Student: The target is the phage head-tail joining protein from Bacillales.

Target sequence: MATPWSDVVYLISLVEGQDNEGFPSIVESEPKQVFANKKSVRSQEYYMAKQAGVELSLMFEVRSIDYNGEEQLIYNELSHDVERTYEKGEFIEVVCKRRSDDHGN

Starting minibinder sequence: NRRIDRVLRGYARTIQRIVIRMVRLFAAMPATEGQVDRFIRNISRVTGVSERDLRRVLALTRAELAQ

The two are predicted to dock like this:
């Protein structure tokens, strides 16, 4: 059994900003480091998605007090988009997928 | 706008909200084709909304504002 709360994720909000010409843009916030529990996806779903070439979702359990609706997270230096969240009292389950722009590097 | 909502239907609600707001702000400003391209690329890269969908939202927003 893994050590609880030993996974590190960086939560990132999308915020309104401006570009260098003064036009509206969306910018990423400074990352917020939090500790999490990486949760397993079901094995059958994993193998079927991998055979189809579909990018698998990751799930993290994060303390509810640490999560403020952030739209992205970084795990193991790779950016992910948050797809769904499920509140479980003191914890929230965050489902995310790897961002496609990291795919081409 | 129901047409805009339809274009964005598959994206997370928080993404829909910020995109609609930012596109409306952009659409109120005169812009060159290059400035449009840069805006579309920035929003697409950060939000994950496709450039095709964003251009459709921009066009619909511009049409709405012209009324």
């Amino acid at each position: 059994m893994a050590t609880p709360w030993s996974d590190v994720v960086y939560l990132i909000s999308l915020v309104e900003g401006q570009d260098n010409e003064g036009f509206p843009s969306i910018v990423e916030s400074e990352p917020k480091q939090v500790f999490a529990n990486k949760k397993s996806v079901r094995s059958q779903e994993y193998y079927m998605a991998k055979q189809a070439g579909v990018e698998l979702s990751l799930m993290f359990e994060v303390r509810s007090i640490d999560y403020n609706g952030e739209e992205q997270l970084i795990y193991n230096e790779l950016s992910h988009d948050v797809e769904r969240t499920y509140e479980k009292g003191e914890f929230i389950e965050v489902v995310c997928k790897r961002r496609s722009d990291d795919h081409g590097n | 706008n129901r047409r805009i909502d339809r274009v964005l239907r598959g994206y997370a609600r928080t993404i829909q909200r910020i995109v609609i707001r930012m596109v409306r702000l952009f659409a109120a400003m005169p812009a060159t084709e290059g400035q449009v391209d840069r805006f579309i690329r920035n929003i697409s890269r950060v939000t994950g909304v496709s450039e095709r969908d964003l251009r459709r939202v921009l066009a619909l927003t511009r049409a709405e504002l012209a009324q």

However plausible, the structures and binding effects here are predictions, not measurements. Does L25M with M29Y and P30W strengthen the binder's hold on the target?

Tutor: No, predicted binding gets weaker. Binder residue 25 trades the target's Pro24 for Glu16, Tyr29 loses methionine's contacts with target Phe23 and Pro24, and Trp30 finds no lasting partner. Nearby binder residues also lose their grip on that hydrophobic pair, which may explain the decline.

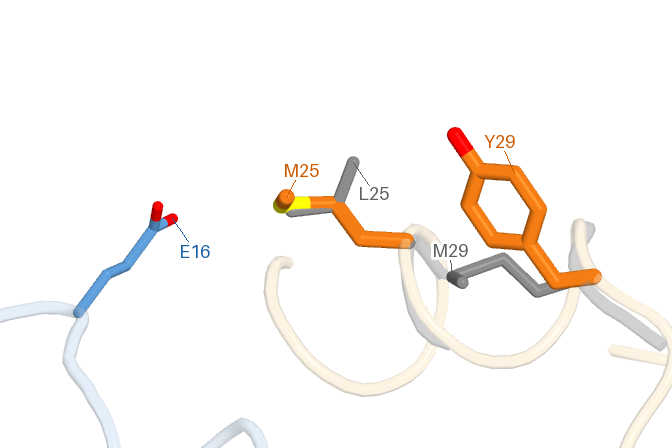
M29Y and L25M near target Glu16, with the old binder overlaid on the new pose, old side chains gray, new ones orange and target residues blue. The close-ups each come from a single predicted structure, whose polar contacts are dashed; only those that persist from model to model count as bonds in the text.

Student: Is I15V with R38D and N42Y an upgrade?

Tutor: No, a large predicted downgrade, with no reliable placement on the target. In the parent sequence, Arg38 forms a salt bridge with target Glu21, and Asn42 hydrogen-bonds to the target's Ile26 backbone. Aspartate could repel Glu21 and tyrosine could crowd Ile26, but the mutations' effects cannot be separated.

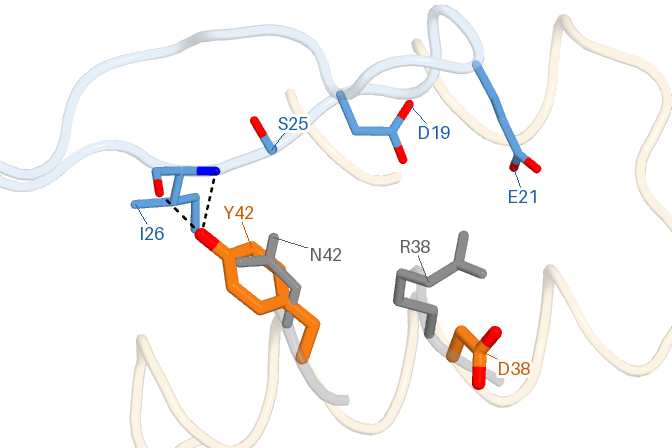
N42Y and R38D beside target Asp19, Glu21, Ser25 and Ile26.

Student: What are F26Y, I43W and T47I likely to do to binding?

Tutor: Likely diminish it greatly, and no convincing complex emerges. The binder's Phe26 originally rests against target Phe23 and Pro24, and its Ile43 against Ser25 and Ile26. An added hydroxyl or a bulky tryptophan may fit those spots poorly.

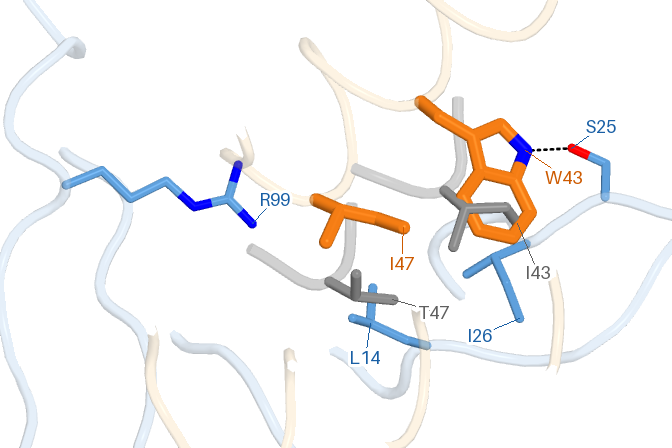
I43W and T47I beside target Leu14, Ser25, Ile26 and Arg99.

Student: Does the I18N, M22Y, I43M mutant bind more tightly or more loosely than the parent sequence?

Tutor: Far more loosely, by prediction, and its position is uncertain. The replaced side chains all converge on target Ile26, with binder Ile18 also reaching Leu14. Introducing polarity and different shapes plausibly disrupts this hydrophobic cluster.

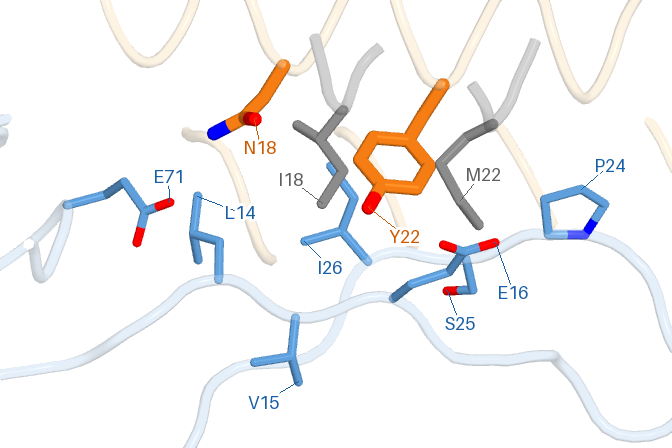
M22Y and I18N near target Leu14, Glu16, Pro24 and Ile26.

Student: Do R2P, M29L and Q35H strengthen the binder's hold?

Tutor: Yes, they strengthen predicted binding, and this mutant becomes the parent sequence. Binder His35 keeps glutamine's contact with target Phe23 and adds a hydrogen bond to Glu21. Leu29 covers the target's Phe23 and Pro24 as methionine does, while binder position 2 remains unengaged. The new bond may help, but the credit belongs to the set.

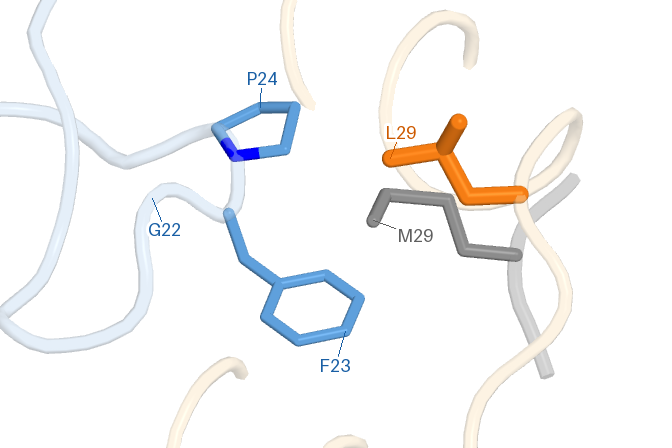
M29L beside target Gly22, Phe23 and Pro24.

Student: Is L29M with I43T and R45Q an upgrade?

Tutor: No, a predicted downgrade. Binder positions 29 and 45 keep their contacts, the latter through its backbone. Thr43, however, only grazes target Ile26, whereas isoleucine sits against both Ser25 and Ile26. That smaller, more polar side chain is the likeliest cause.

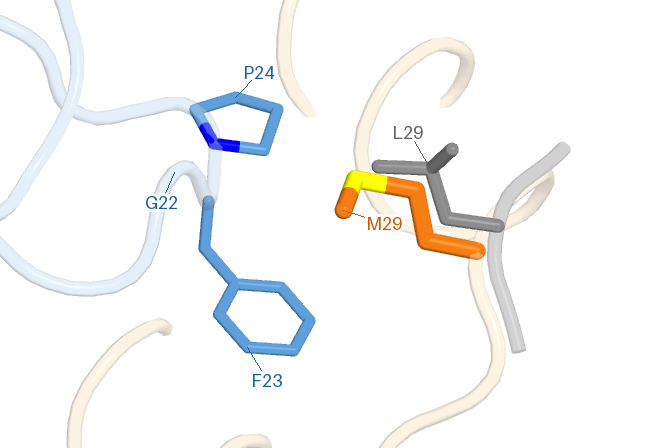
L29M beside target Gly22, Phe23 and Pro24.

Student: What are F26M, N42T and V46N likely to do?

Tutor: Likely diminish binding sharply. The binder's Val46 nestles against target Leu14 and Ile26, with its backbone bonded to Gln72 and Arg99. Asn46 exchanges all that for a hydrogen bond to the target's Ile26 backbone. Contacts change little at the other mutated sites, suggesting that position 46 needs a nonpolar side chain.

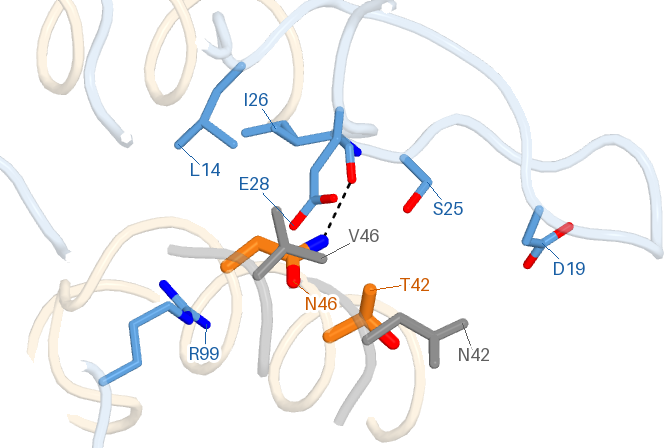
V46N and N42T near target Leu14, Ser25, Ile26 and Arg99.

Student: Does the F39W mutant bind more tightly or more loosely than the parent sequence?

Tutor: Neither; it is expected to bind about as well, so Phe39 stays. Phenylalanine leans on target Pro24, while tryptophan hydrogen-bonds to that residue's backbone. Binder His35 switches its hydrogen bond from target Glu21 to Asp19, and Val46 loses its bond to target Arg99. Gains and losses seem to cancel.

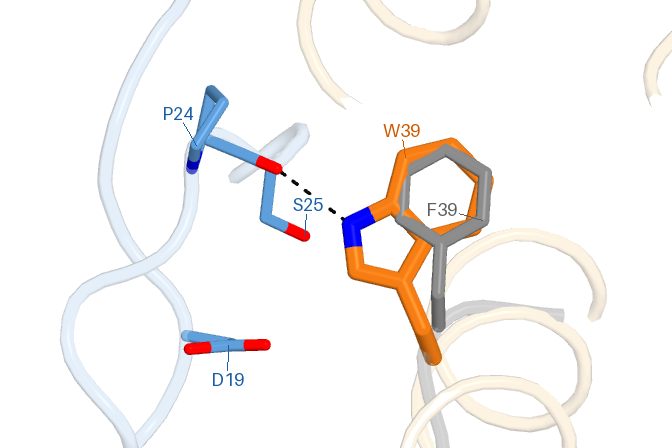
F39W beside target Asp19, Pro24 and Ser25.

Student: Does L25M with I43T strengthen the hold?

Tutor: No, modelled binding gets weaker. Binder Met25 still meets target Pro24, but Thr43 again only brushes Ile26. The binder also loses Phe39's contact with Pro24 and Val46's bond to Arg99. Both Thr43 mutants decline, which argues for isoleucine, although neither isolates the mutation.

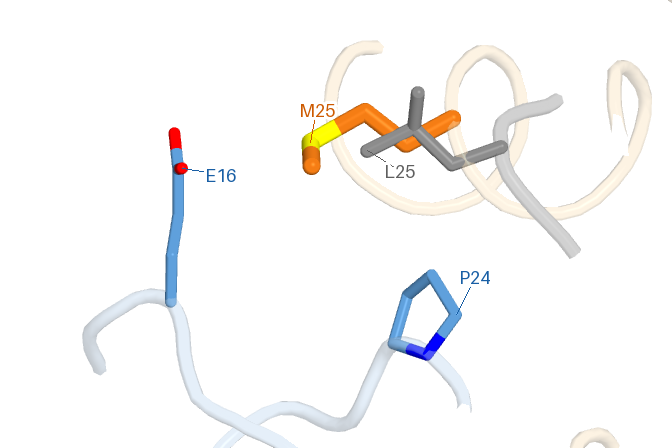
L25M beside target Glu16 and Pro24.

Student: Is R21K with F26W an upgrade?

Tutor: No, a computed downgrade. Binder Lys21 preserves the salt bridge to target Glu16, and Trp26 keeps target Phe23 while adding packing and a backbone hydrogen bond at Pro24. But binder Phe39 loses Pro24, so the larger ring may gain its contacts at a neighbor's expense.

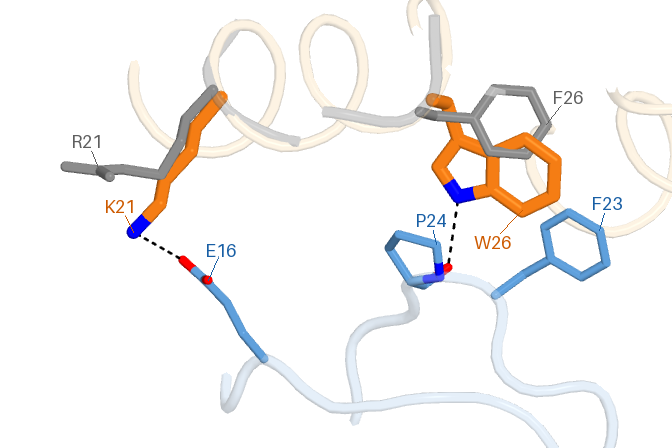
F26W and R21K near target Glu16, Phe23 and Pro24, with the old binder overlaid on the new pose.

Student: What's F39M likely to do to binding?

Tutor: Likely diminish it greatly. Methionine gives up target Pro24 and scarcely reaches Phe23. The binder's Met22 and Leu25 also lose Pro24, and its Leu29 loses Phe23. Since tryptophan is tolerated here, an aromatic ring probably supports this whole patch in a way that a flexible chain cannot.

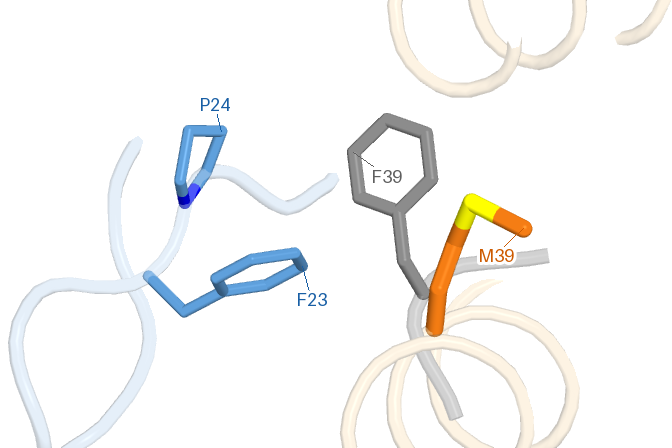
F39M beside target Phe23 and Pro24.

Student: Does the R3L, M22L mutant bind more tightly or more loosely?

Tutor: More tightly, by prediction, making it the new parent sequence. Binder Leu22 keeps target Glu16 and Ile26 but drops methionine's contacts with Pro24 and Ser25. Elsewhere, binder Arg13 gains target Glu83, and Val46 gains target Val27. Position 3 has no lasting target contact either way, so the shorter side chain at 22 may let the binder settle better.

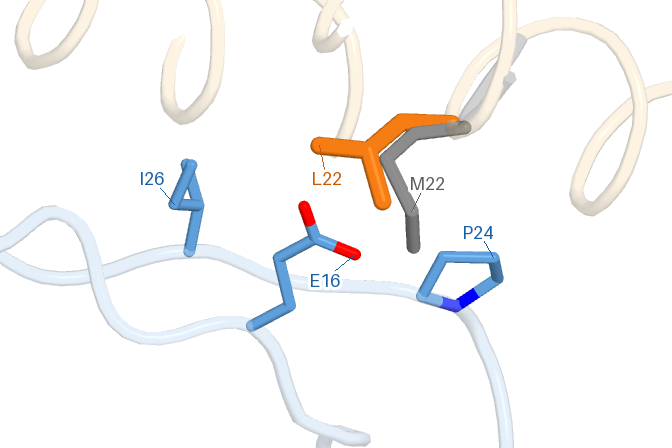
M22L near target Glu16, Pro24 and Ile26, with the old binder overlaid on the new pose.

Student: Does V36A strengthen the hold?

Tutor: No, predicted binding gets much weaker, with no dependable bound arrangement. Binder Val36 makes no persistent target contact, so the interface doesn't explain this. It may brace the binder's own helices, where alanine would leave a gap.

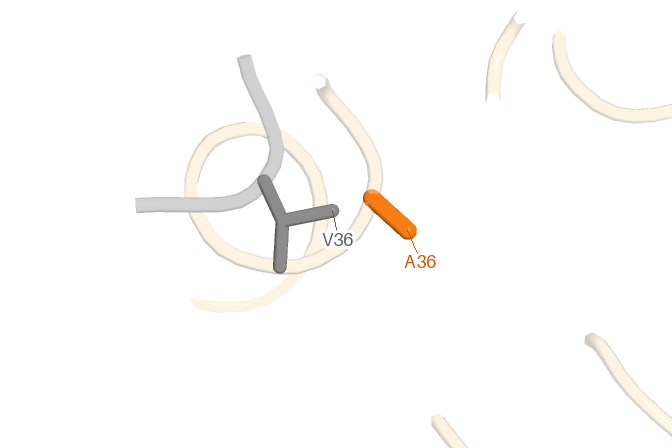
V36A, with no target residue close enough to be drawn.

Student: Is A31L an upgrade?

Tutor: No, a steep predicted downgrade. Ala31, in a binder loop, lies against target Phe23. Leucine loses that contact, while binder Leu22 and Phe26 lose target Glu16 and Pro24, respectively. New contacts elsewhere don't compensate, and the loop probably has room only for a small residue.

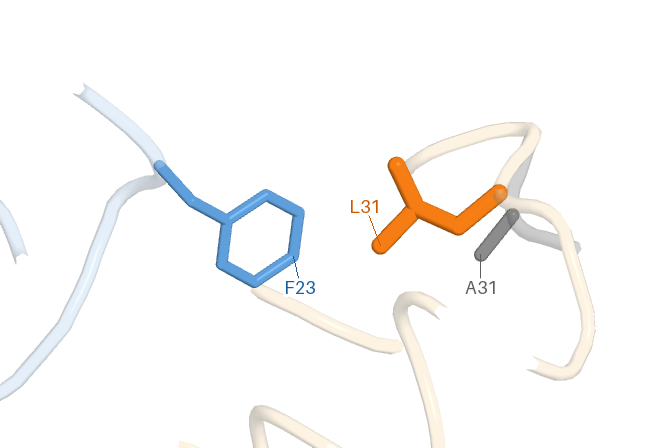
A31L near target Phe23, with the old binder overlaid on the new pose.

Student: What's L22M likely to do to binding?

Tutor: Likely diminish it. Methionine regains target Pro24 and Ser25, but the binder shifts, and its Gly10, Ala12 and Arg13 lose interactions with target Lys97, Asp81 and Glu83. Because binder Leu3 remains, this reversal isolates the benefit of Leu22. Touching more of the target locally need not improve the overall fit.

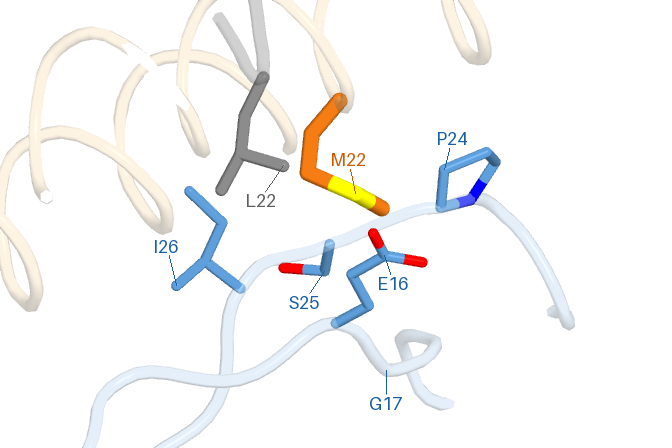
L22M near target Glu16, Pro24, Ser25 and Ile26.

Student: Does the L25I, T47I mutant bind more tightly or more loosely?

Tutor: More loosely, the predictions say. Both original side chains only skim the target, whereas Ile25 settles against target Pro24 and Ile47 against target Ile26. Binder Val46 loses target Leu14, perhaps through crowding, but the contacts offer no clear explanation.

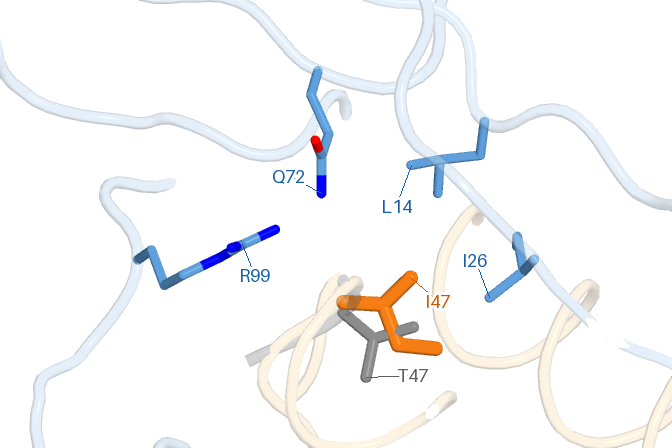
T47I beside target Leu14, Ile26, Gln72 and Arg99.

Student: Does L25E strengthen the hold?

Tutor: Yes, it strengthens predicted binding and joins the parent sequence. Glu25 lies against target Pro24, which leucine only grazes. Binder Arg9 gains target Ala52 and a hydrogen bond to the Gln51 backbone, while Gly10 loses its bond to target Lys97. Glu25 also sits near the target's like-charged Glu16, normally a penalty, so the contacts only partly explain the gain.

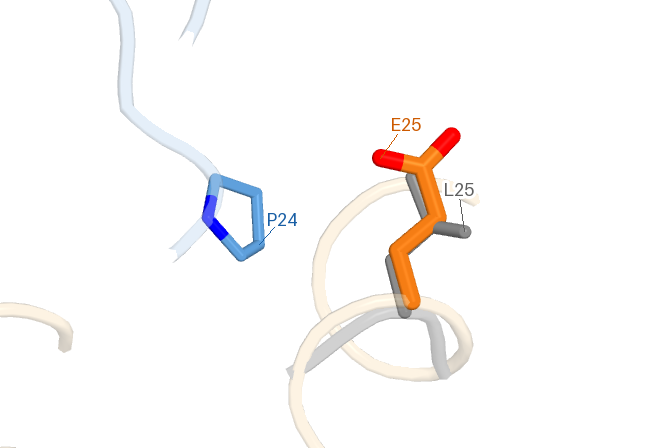
L25E beside target Pro24.

Student: Which design comes out best overall?

Tutor: The one carrying R2P, R3L, M22L, L25E, M29L and Q35H. It is predicted to bind far better than the start, with a confidently modelled interface.

Its sequence: NPLIDRVLRGYARTIQRIVIRLVREFAALPATEGHVDRFIRNISRVTGVSERDLRRVLALTRAELAQ

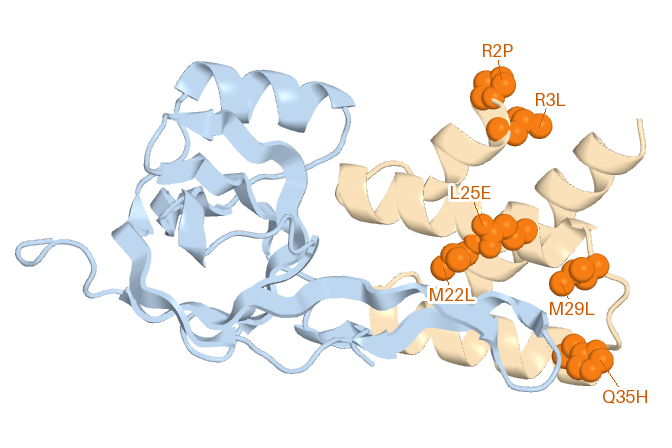
The whole final complex, with the target pale blue, the binder pale orange and side chains that differ from the start as orange spheres.

Student: What does this target want from a binder?

Tutor: The predictions favor a closely fitted, mostly hydrophobic face. The binder's Ile18, Leu22, Ile43 and Val46 supply aliphatic side chains for the target's strand residues Leu14 and Ile26, with leucine preferred over methionine at 22. Around the target's Phe23 and Pro24 loop, they favor an aromatic ring at binder position 39 and a small residue at 31. Binder Phe26, Leu29 and His35 also appear suitable there, though the evidence comes from combined mutations, and glutamate beats leucine at 25.

Around that core, the best model has salt bridges from binder Arg13, Arg21 and Arg38 to target Glu83, Glu16 and Glu21, respectively, and binder residues 12 to 15 lie along the target's Asp81 to Glu83 strand.

The predictions argue against enlarging the binder's Ala31, shrinking Val36 or removing the ring at 39. Less certainly, they disfavor polar residues at 18, 43 and 46, a charge reversal at 38, and extra bulk at 22, 26 or 43.